# Varying a minibinder against a TonB C-terminal domain

A glycine sits in an exposed loop of this target, a TonB C-terminal domain-containing protein from Myxococcota. With no side chain, it leaves its backbone open to a partner. Nearby strands present hydrophobic and charged side chains, and a helix adds a lysine. The binder is a helical minibinder of 65 residues.

Target sequence, possibly one domain of the protein: MPSPKIALALGVLLSALASADASRAAAQEDGGFDRSAASSALSSVDLAKCKNPKAARGEGHVLVRFAPSGSASEAVVDKGPMVGTPVAKCIAGQYKKAKVPAFKGQPVQVGKTFHFD

Starting binder: QSEEDLKELRDVIEQIVLIARMRGELPAIIKDPEKYAEENGYIREAKKKFPQETIDKVAEEVLGE

This is the structural model for those sequences.
């Protein structure tokens, strides 16, 4: 019964994939830019001020550029049904209020998918 | 009416130019602004409401000095 040969092949494949993928997710090198803090700050942005009965609704994407001070220096909605409308400008303005801990080096740009309803 | 529409056009163009800048794609939008906007789905309605001369003037103002 050649069970050991088959079990060994399956076990090796699963173990190798899981270990390699987990290790790569932890790397960061942008002068101490905290990607976790950025994700949390962007997820905490409140878009309620931009709600309007006439505004296009749905899923969108925003680009945010953080200056080394930790403040967002630029933001723009670059995908979604609201692109190019006043509500997209309002949404980008809310994301410009996001802050992260100060870091060293060049500005860092981050993208975020959001839901607007 | 037409003043509100013109402000909307400027806001659209400003947003598209900012998108191109943040994506590092300014040469592409300068070379062919309409193609850039169509590939990204931005301006079908605005294009039908305004003469091309008006669109070009507002784009030049946004991209200019």
């Amino acid at each position: 019964m050649p069970s050991p040969k088959i079990a060994l092949a399956l076990g090796v494949l699963l173990s190798a994939l899981a270990s390699a993928d987990a290790s790569r997710a932890a790397a960061q090198e942008d002068g101490g830019f905290d990607r976790s803090a950025a994700s949390s700050a962007l997820s905490s942005v409140d878009l309620a001020k931009c709600k309007n009965p006439k505004a296009a609704r749905g899923e969108g994407h925003v680009l945010v550029r953080f200056a080394p001070s930790g403040s967002a220096s630029e933001a723009v909605v670059d995908k979604g049904p609201m692109v190019g409308t006043p509500v997209a400008k309002c949404i980008a303005g809310q994301y410009k209020k996001a802050k992260v801990p100060a870091f060293k080096g060049q500005p860092v740009q981050v993208g975020k998918t959001f839901h607007f309803d | 009416q037409s003043e509100e529409d013109l402000k909307e056009l400027r806001d659209v163009i400003e947003q598209i130019v900012l998108i191109a800048r943040m994506r590092g794609e300014l040469p592409a939008i300068i070379k062919d602004p309409e193609k850039y906007a169509e590939e990204n789905g931005y301006i079908r309605e605005a294009k039908k409401k305004f003469p091309q001369e008006t669109i070009d003037k507002v784009a030049e103002e946004v991209l200019g000095e």

All structures and binding outcomes here are computational estimates, and none has been measured.

The binder's first helix reaches from the target's G84 loop to the strands bearing L63 and V76, while a binder loop contributes Y42. Each variant substitutes binder residues in the running best, initially the starting design, and is compared with it.

## Q to M at position 15

The binder's Q15, in the first helix, rests against target G84 and hydrogen bonds to the backbone of G84 and T85. With methionine here, predicted binding is weaker, and the variant cannot be placed reliably on the target. Methionine is similar in size but lacks the amide, which suggests that those hydrogen bonds matter.

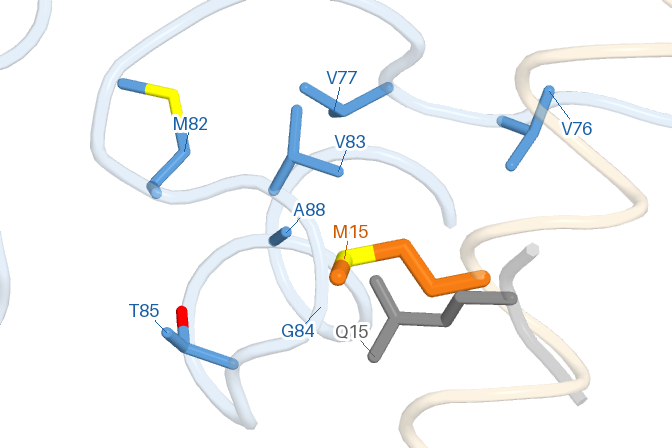
Q to M at position 15, overlaid on the earlier pose near target V83, G84 and T85, with the old side chain gray, the new one orange and target residues blue. These views use one predicted model apiece and draw its polar contacts as dashes; some don't hold up in repeat predictions, and the text doesn't count them.

## Q to S at position 15, M to Y at position 22

Alongside Q15, this variant replaces the binder's M22, which lies farther along the helix against target L63, V64, E74, A75, V76 and Q109 and makes a backbone hydrogen bond to Q109. The pair is expected to hurt badly. No dependable pose emerges. Serine may be too short to reach the loop, and tyrosine too rigid for the strands, but their effects cannot be separated.

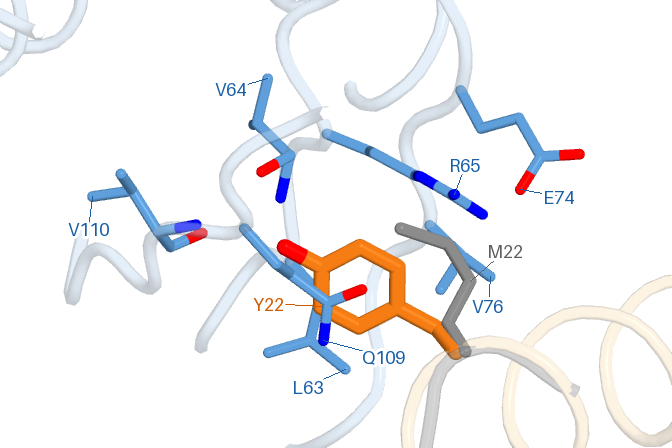
M to Y at position 22, overlaid on the earlier pose near target L63, V64, V76 and Q109.

## E to Q at position 14

The binder's E14 is in the first helix but has no lasting contact with the target. Predicted binding is essentially unchanged. Q14 also stays clear, so the negative charge appears dispensable. The starting design remains the running best.

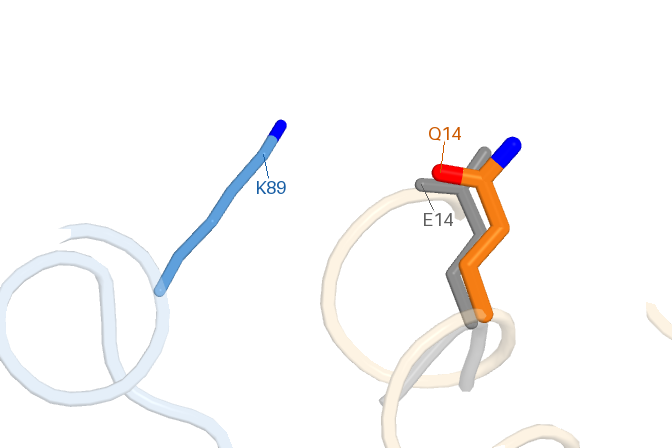
E to Q at position 14, shown with target K89.

## M to R at position 22, Y to D at position 42

While the binder's M22 covers the strands, its Y42 leans on target V83 and hydrogen bonds to the backbone of D78. This variant is predicted to bind more weakly.

R22 keeps the backbone bond to Q109, touches V76 and forms a salt bridge with target E74, but binder R21 loses its own bridge to E74. R22 also presses against the target's similarly charged R65, and D42 only grazes V83. Repulsion and lost packing could both outweigh the new ion pair.

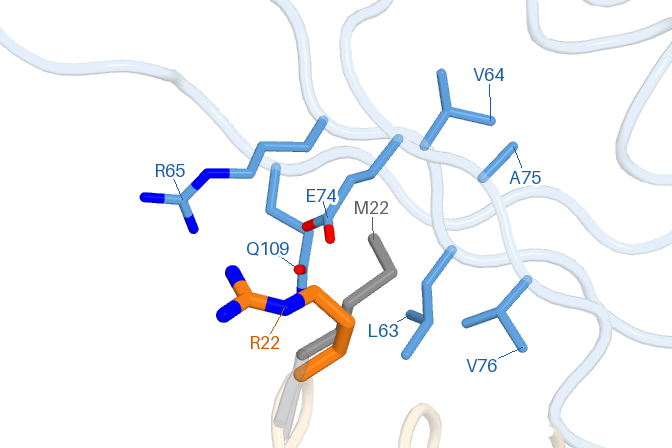
M to R at position 22, among target L63, R65, E74, V76 and Q109.

## I to F at position 19

From the first helix, the binder's I19 sits against target V76 and D78. Phenylalanine is expected to hurt, and it leaves the pose uncertain. Both side chains are hydrophobic, so the likely problem is that a broad ring does not fit where isoleucine does.

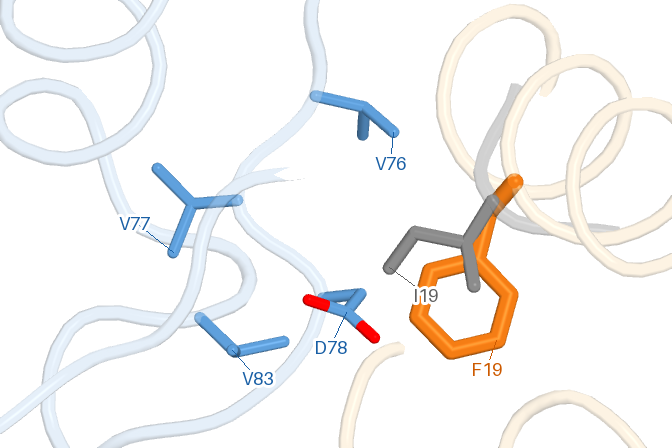
I to F at position 19, beside target V76, V77, D78 and V83.

## D to E at position 11, R to T at position 23

The binder's D11 forms a salt bridge with target K89. Farther along the helix, R23 lies against target D78, pairing with its charge and hydrogen bonding to its backbone. Predicted binding stays about level, and the running best is retained.

The binder shifts, with E11 brushing G84, T85 and K89, and T23 brushing L63. Binder R21 loses its bridge to E74, and Y42 moves its backbone hydrogen bond from target D78 to G80. These salt bridges seem expendable, at least when the pose can adjust.

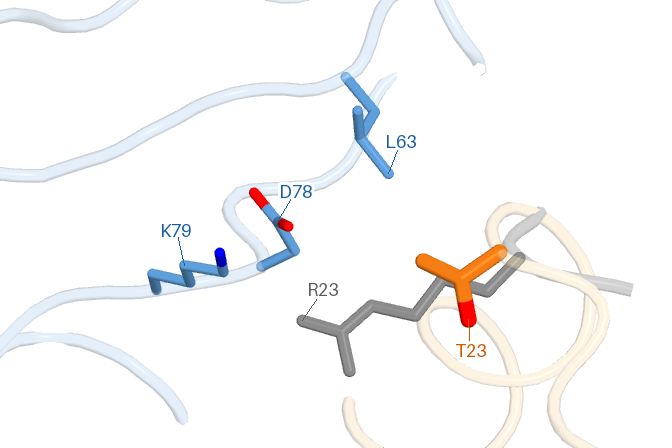
R to T at position 23, near target L63, D78 and K79.

## E to Y at position 14, M to F at position 22

Aromatic rings replace the binder's E14, which is off the interface, and M22, which lies on the strands. Predicted binding is weaker, with no trustworthy pose. Position 22 is the likelier cause, since a ring cannot bend along a surface as methionine can, though Y14 is not tested alone.

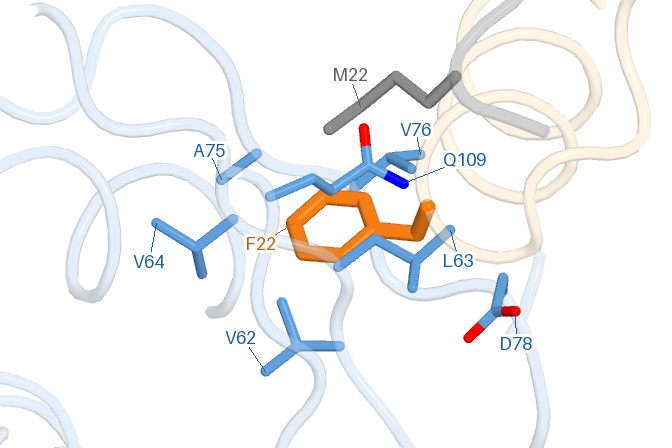
M to F at position 22, overlaid on the earlier pose near target L63, V64, V76 and Q109.

## Q to T at position 15, M to Q at position 22

This variant replaces both the binder's amide at the G84 loop and its methionine on the strands. It is predicted to bind much more weakly, and its placement is unresolved. Threonine probably lacks the reach of Q15, while Q22 offers a polar tip to a largely hydrophobic patch. Either could contribute.

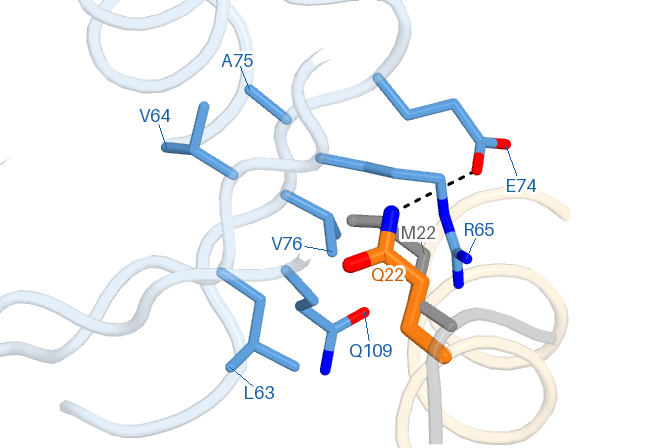
M to Q at position 22, among target L63, V64, E74, V76 and Q109.

## V to T at position 12, I to L at position 29

The binder's V12 touches target G84, whereas I29, in the second helix, makes no regular target contact. Together the substitutions are expected to help, and the variant becomes the running best.

T12 still touches G84 and adds a hydrogen bond to its backbone, while L29 remains off the interface. Threonine keeps valine's shape but supplies a hydroxyl, a plausible source of the gain, although L29 may share the credit.

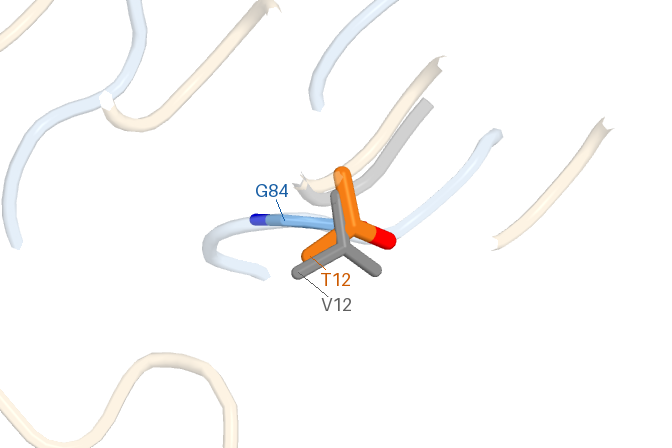
V to T at position 12, next to target G84.

## I to Y at position 19, M to Q at position 22

The binder's I19 and M22 both meet target V76, with I19 also reaching D78. Predicted binding is far weaker when they are replaced, and no convincing pose is found. Extra bulk at 19 and polarity at 22 may both disturb the packing, in line with earlier variants at these positions.

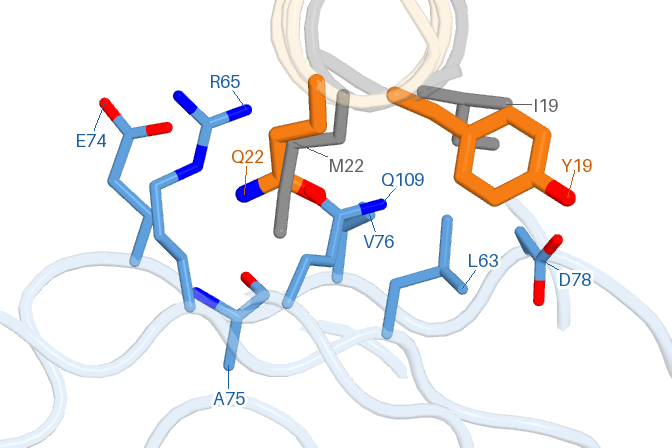
I to Y at position 19 and M to Q at position 22, overlaid on the earlier pose near target L63, V76, D78 and Q109.

## T to V at position 12, Q to E at position 15

In the running best, the binder's T12 and Q15 both hydrogen bond to the backbone of the target's G84 loop. This pair is expected to hurt.

V12 only skims G84, and E15 makes glancing contact with V76, V77, G84, A88 and K89. Binder Y42 now touches G84 but loses its bond to D78. Neither valine nor charged glutamate can donate a side-chain hydrogen bond, which probably explains the looser hold on the loop.

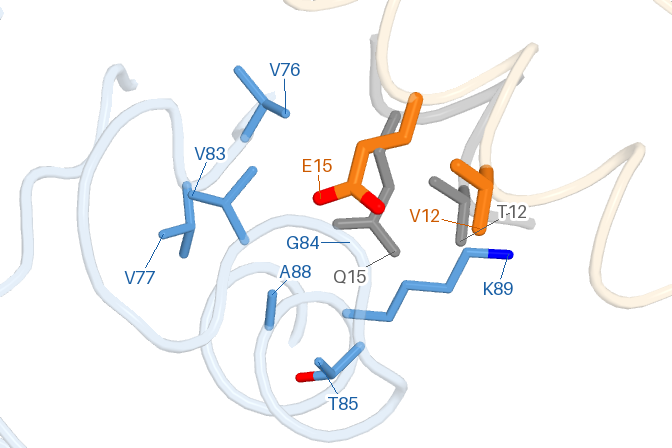
T to V at position 12 and Q to E at position 15, near target V76, G84, T85 and K89.

## E to R at position 14, V to I at position 58

Neither the binder's E14 nor its V58, in the fifth helix, keeps contact with the target. The variant is predicted to bind more tightly, so both substitutions are carried forward.

The new side chains also lie off the interface. Binder M22 gains contact with target R65, and R21 loses its bridge to E74. These contacts do not clearly explain the gain.

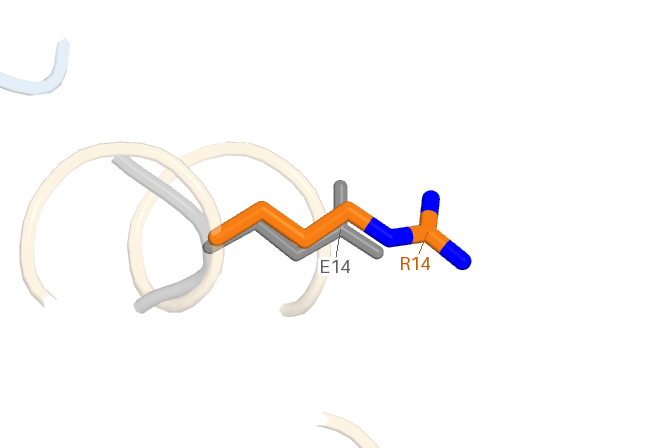
E to R at position 14, with no target residue close enough to draw.

## L to F at position 18, N to A at position 40

The binder's L18, in the first helix, rests on target V76, while N40, in the third, has no persistent contact. Predicted binding is weaker.

F18 reaches both E74 and V76, and A40 stays clear, but the pose shifts and binder D11 loses its bridge to K89. The larger ring may displace the helix, though A40 could also play a part.

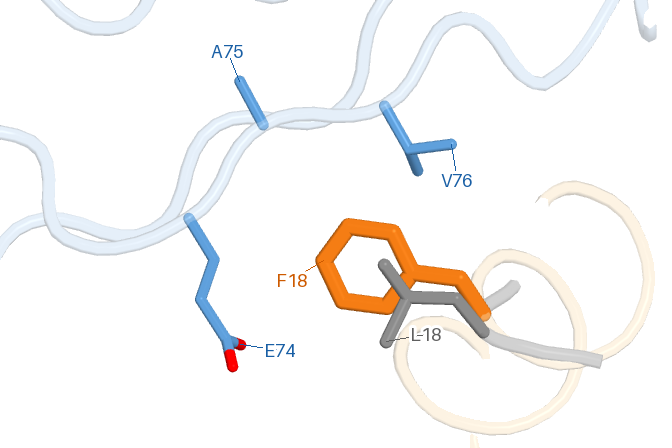
L to F at position 18, with the old binder overlaid on the new pose beside target E74, A75 and V76.

## N to R at position 40

Here the binder's N40, which has no lasting target contact, changes alone. Arginine is expected to help, and it joins the running best.

R40 makes no consistent contact either. Binder R23 now touches target L63 and approaches the positive K79, giving up its packing and backbone bond with D78 while keeping the salt bridge. The gain belongs to R40, but the contacts leave its mechanism unclear.

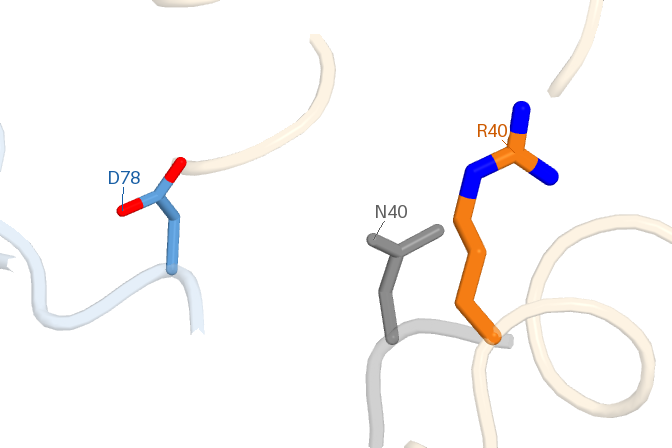
N to R at position 40, shown with target D78.

## Q to H at position 15, R to K at position 21

The binder's Q15 bonds to the backbone of target G84 and T85, while R21, also in the first helix, now only grazes target R65. The variant is predicted to bind far more weakly.

H15 lies against V76 without the loop bonds, and K21 has no regular contact. Histidine can donate a hydrogen bond, but its ring probably cannot reproduce glutamine's geometry. A contribution from K21 remains possible.

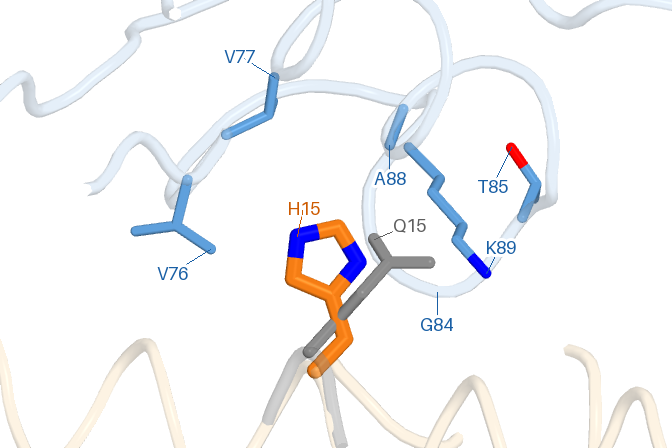
Q to H at position 15, near target V76, G84, T85 and K89.

## E to Y at position 34, G to A at position 64

The binder's E34, in the third helix, and G64, in the fifth, both lie off the interface. Predicted binding is stronger, and this variant becomes the running best.

Neither new residue engages the target, and binder M22 loses contact with target A75. Alanine generally favors helices more than glycine does, but the contacts offer no explanation for the result.

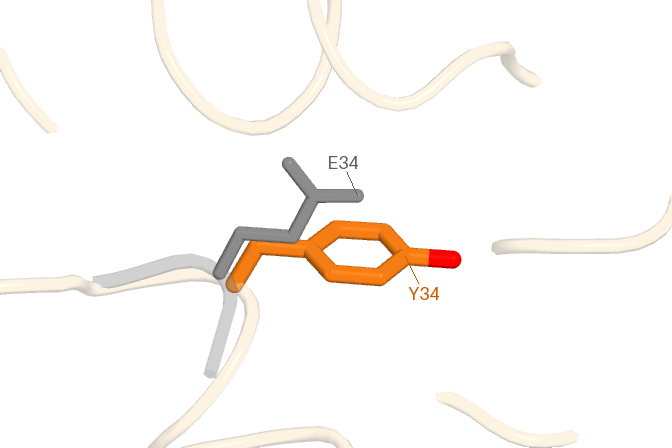
E to Y at position 34, with no target residue near enough to show.

## E to D at position 8, Q to E at position 15

The binder's E8, early in the first helix, brushes target P86, and Q15 holds the backbone of G84 and T85. These substitutions are expected to hurt.

D8 loses touch with the target. E15 settles against K89 without the backbone bonds, and binder T12 loses its bond to G84 too. A nearby lysine apparently does not make up for the missing amide, though D8 may add to the loss.

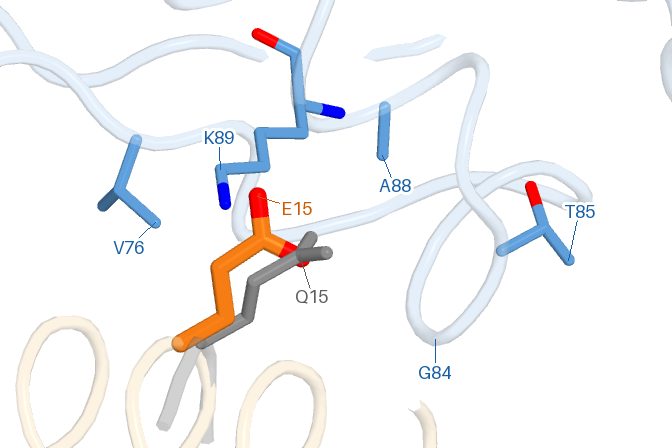
Q to E at position 15, near target G84, T85, A88 and K89.

## The resulting design

The overall best carries T12, R14, L29, Y34, R40, I58 and A64. It is predicted to bind much more tightly than the starting design, and its interface is modelled with confidence.

Final binder: QSEEDLKELRDTIRQIVLIARMRGELPALIKDPYKYAEERGYIREAKKKFPQETIDKIAEEVLAE

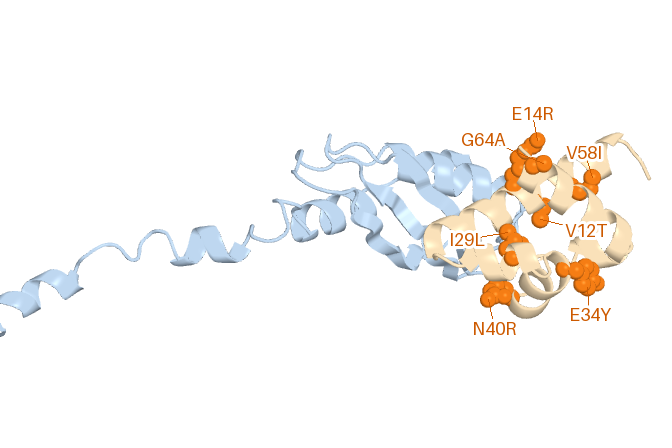
The final complex, with the target pale blue, the binder pale orange and side chains that differ from the start as orange spheres.

## What this target wants from a binder

At the target's G84 and T85 backbone, the predictions favor well-placed hydrogen bonds, from glutamine at binder position 15 and probably threonine at 12. Every variant that replaces Q15 has weaker predicted binding, although only methionine is tested alone.

On the strands, they favor hydrophobic, nonaromatic side chains: binder L18 and I19 against target V76, and flexible M22 across L63, V64, E74, V76 and Q109. Rings at these positions, and polar or charged residues at 22, look best avoided, with the caveat that most are tested in pairs.

Binder Y42 retains its contact with target V83 and its bond to the D78 backbone, and R23 keeps a salt bridge to D78. Salt bridges nevertheless appear negotiable, since those from binder D11 and R21 are absent from the final interface. The predictions favor preserving the loop bonds and strand packing while exploring positions off the interface, where most of the retained substitutions lie.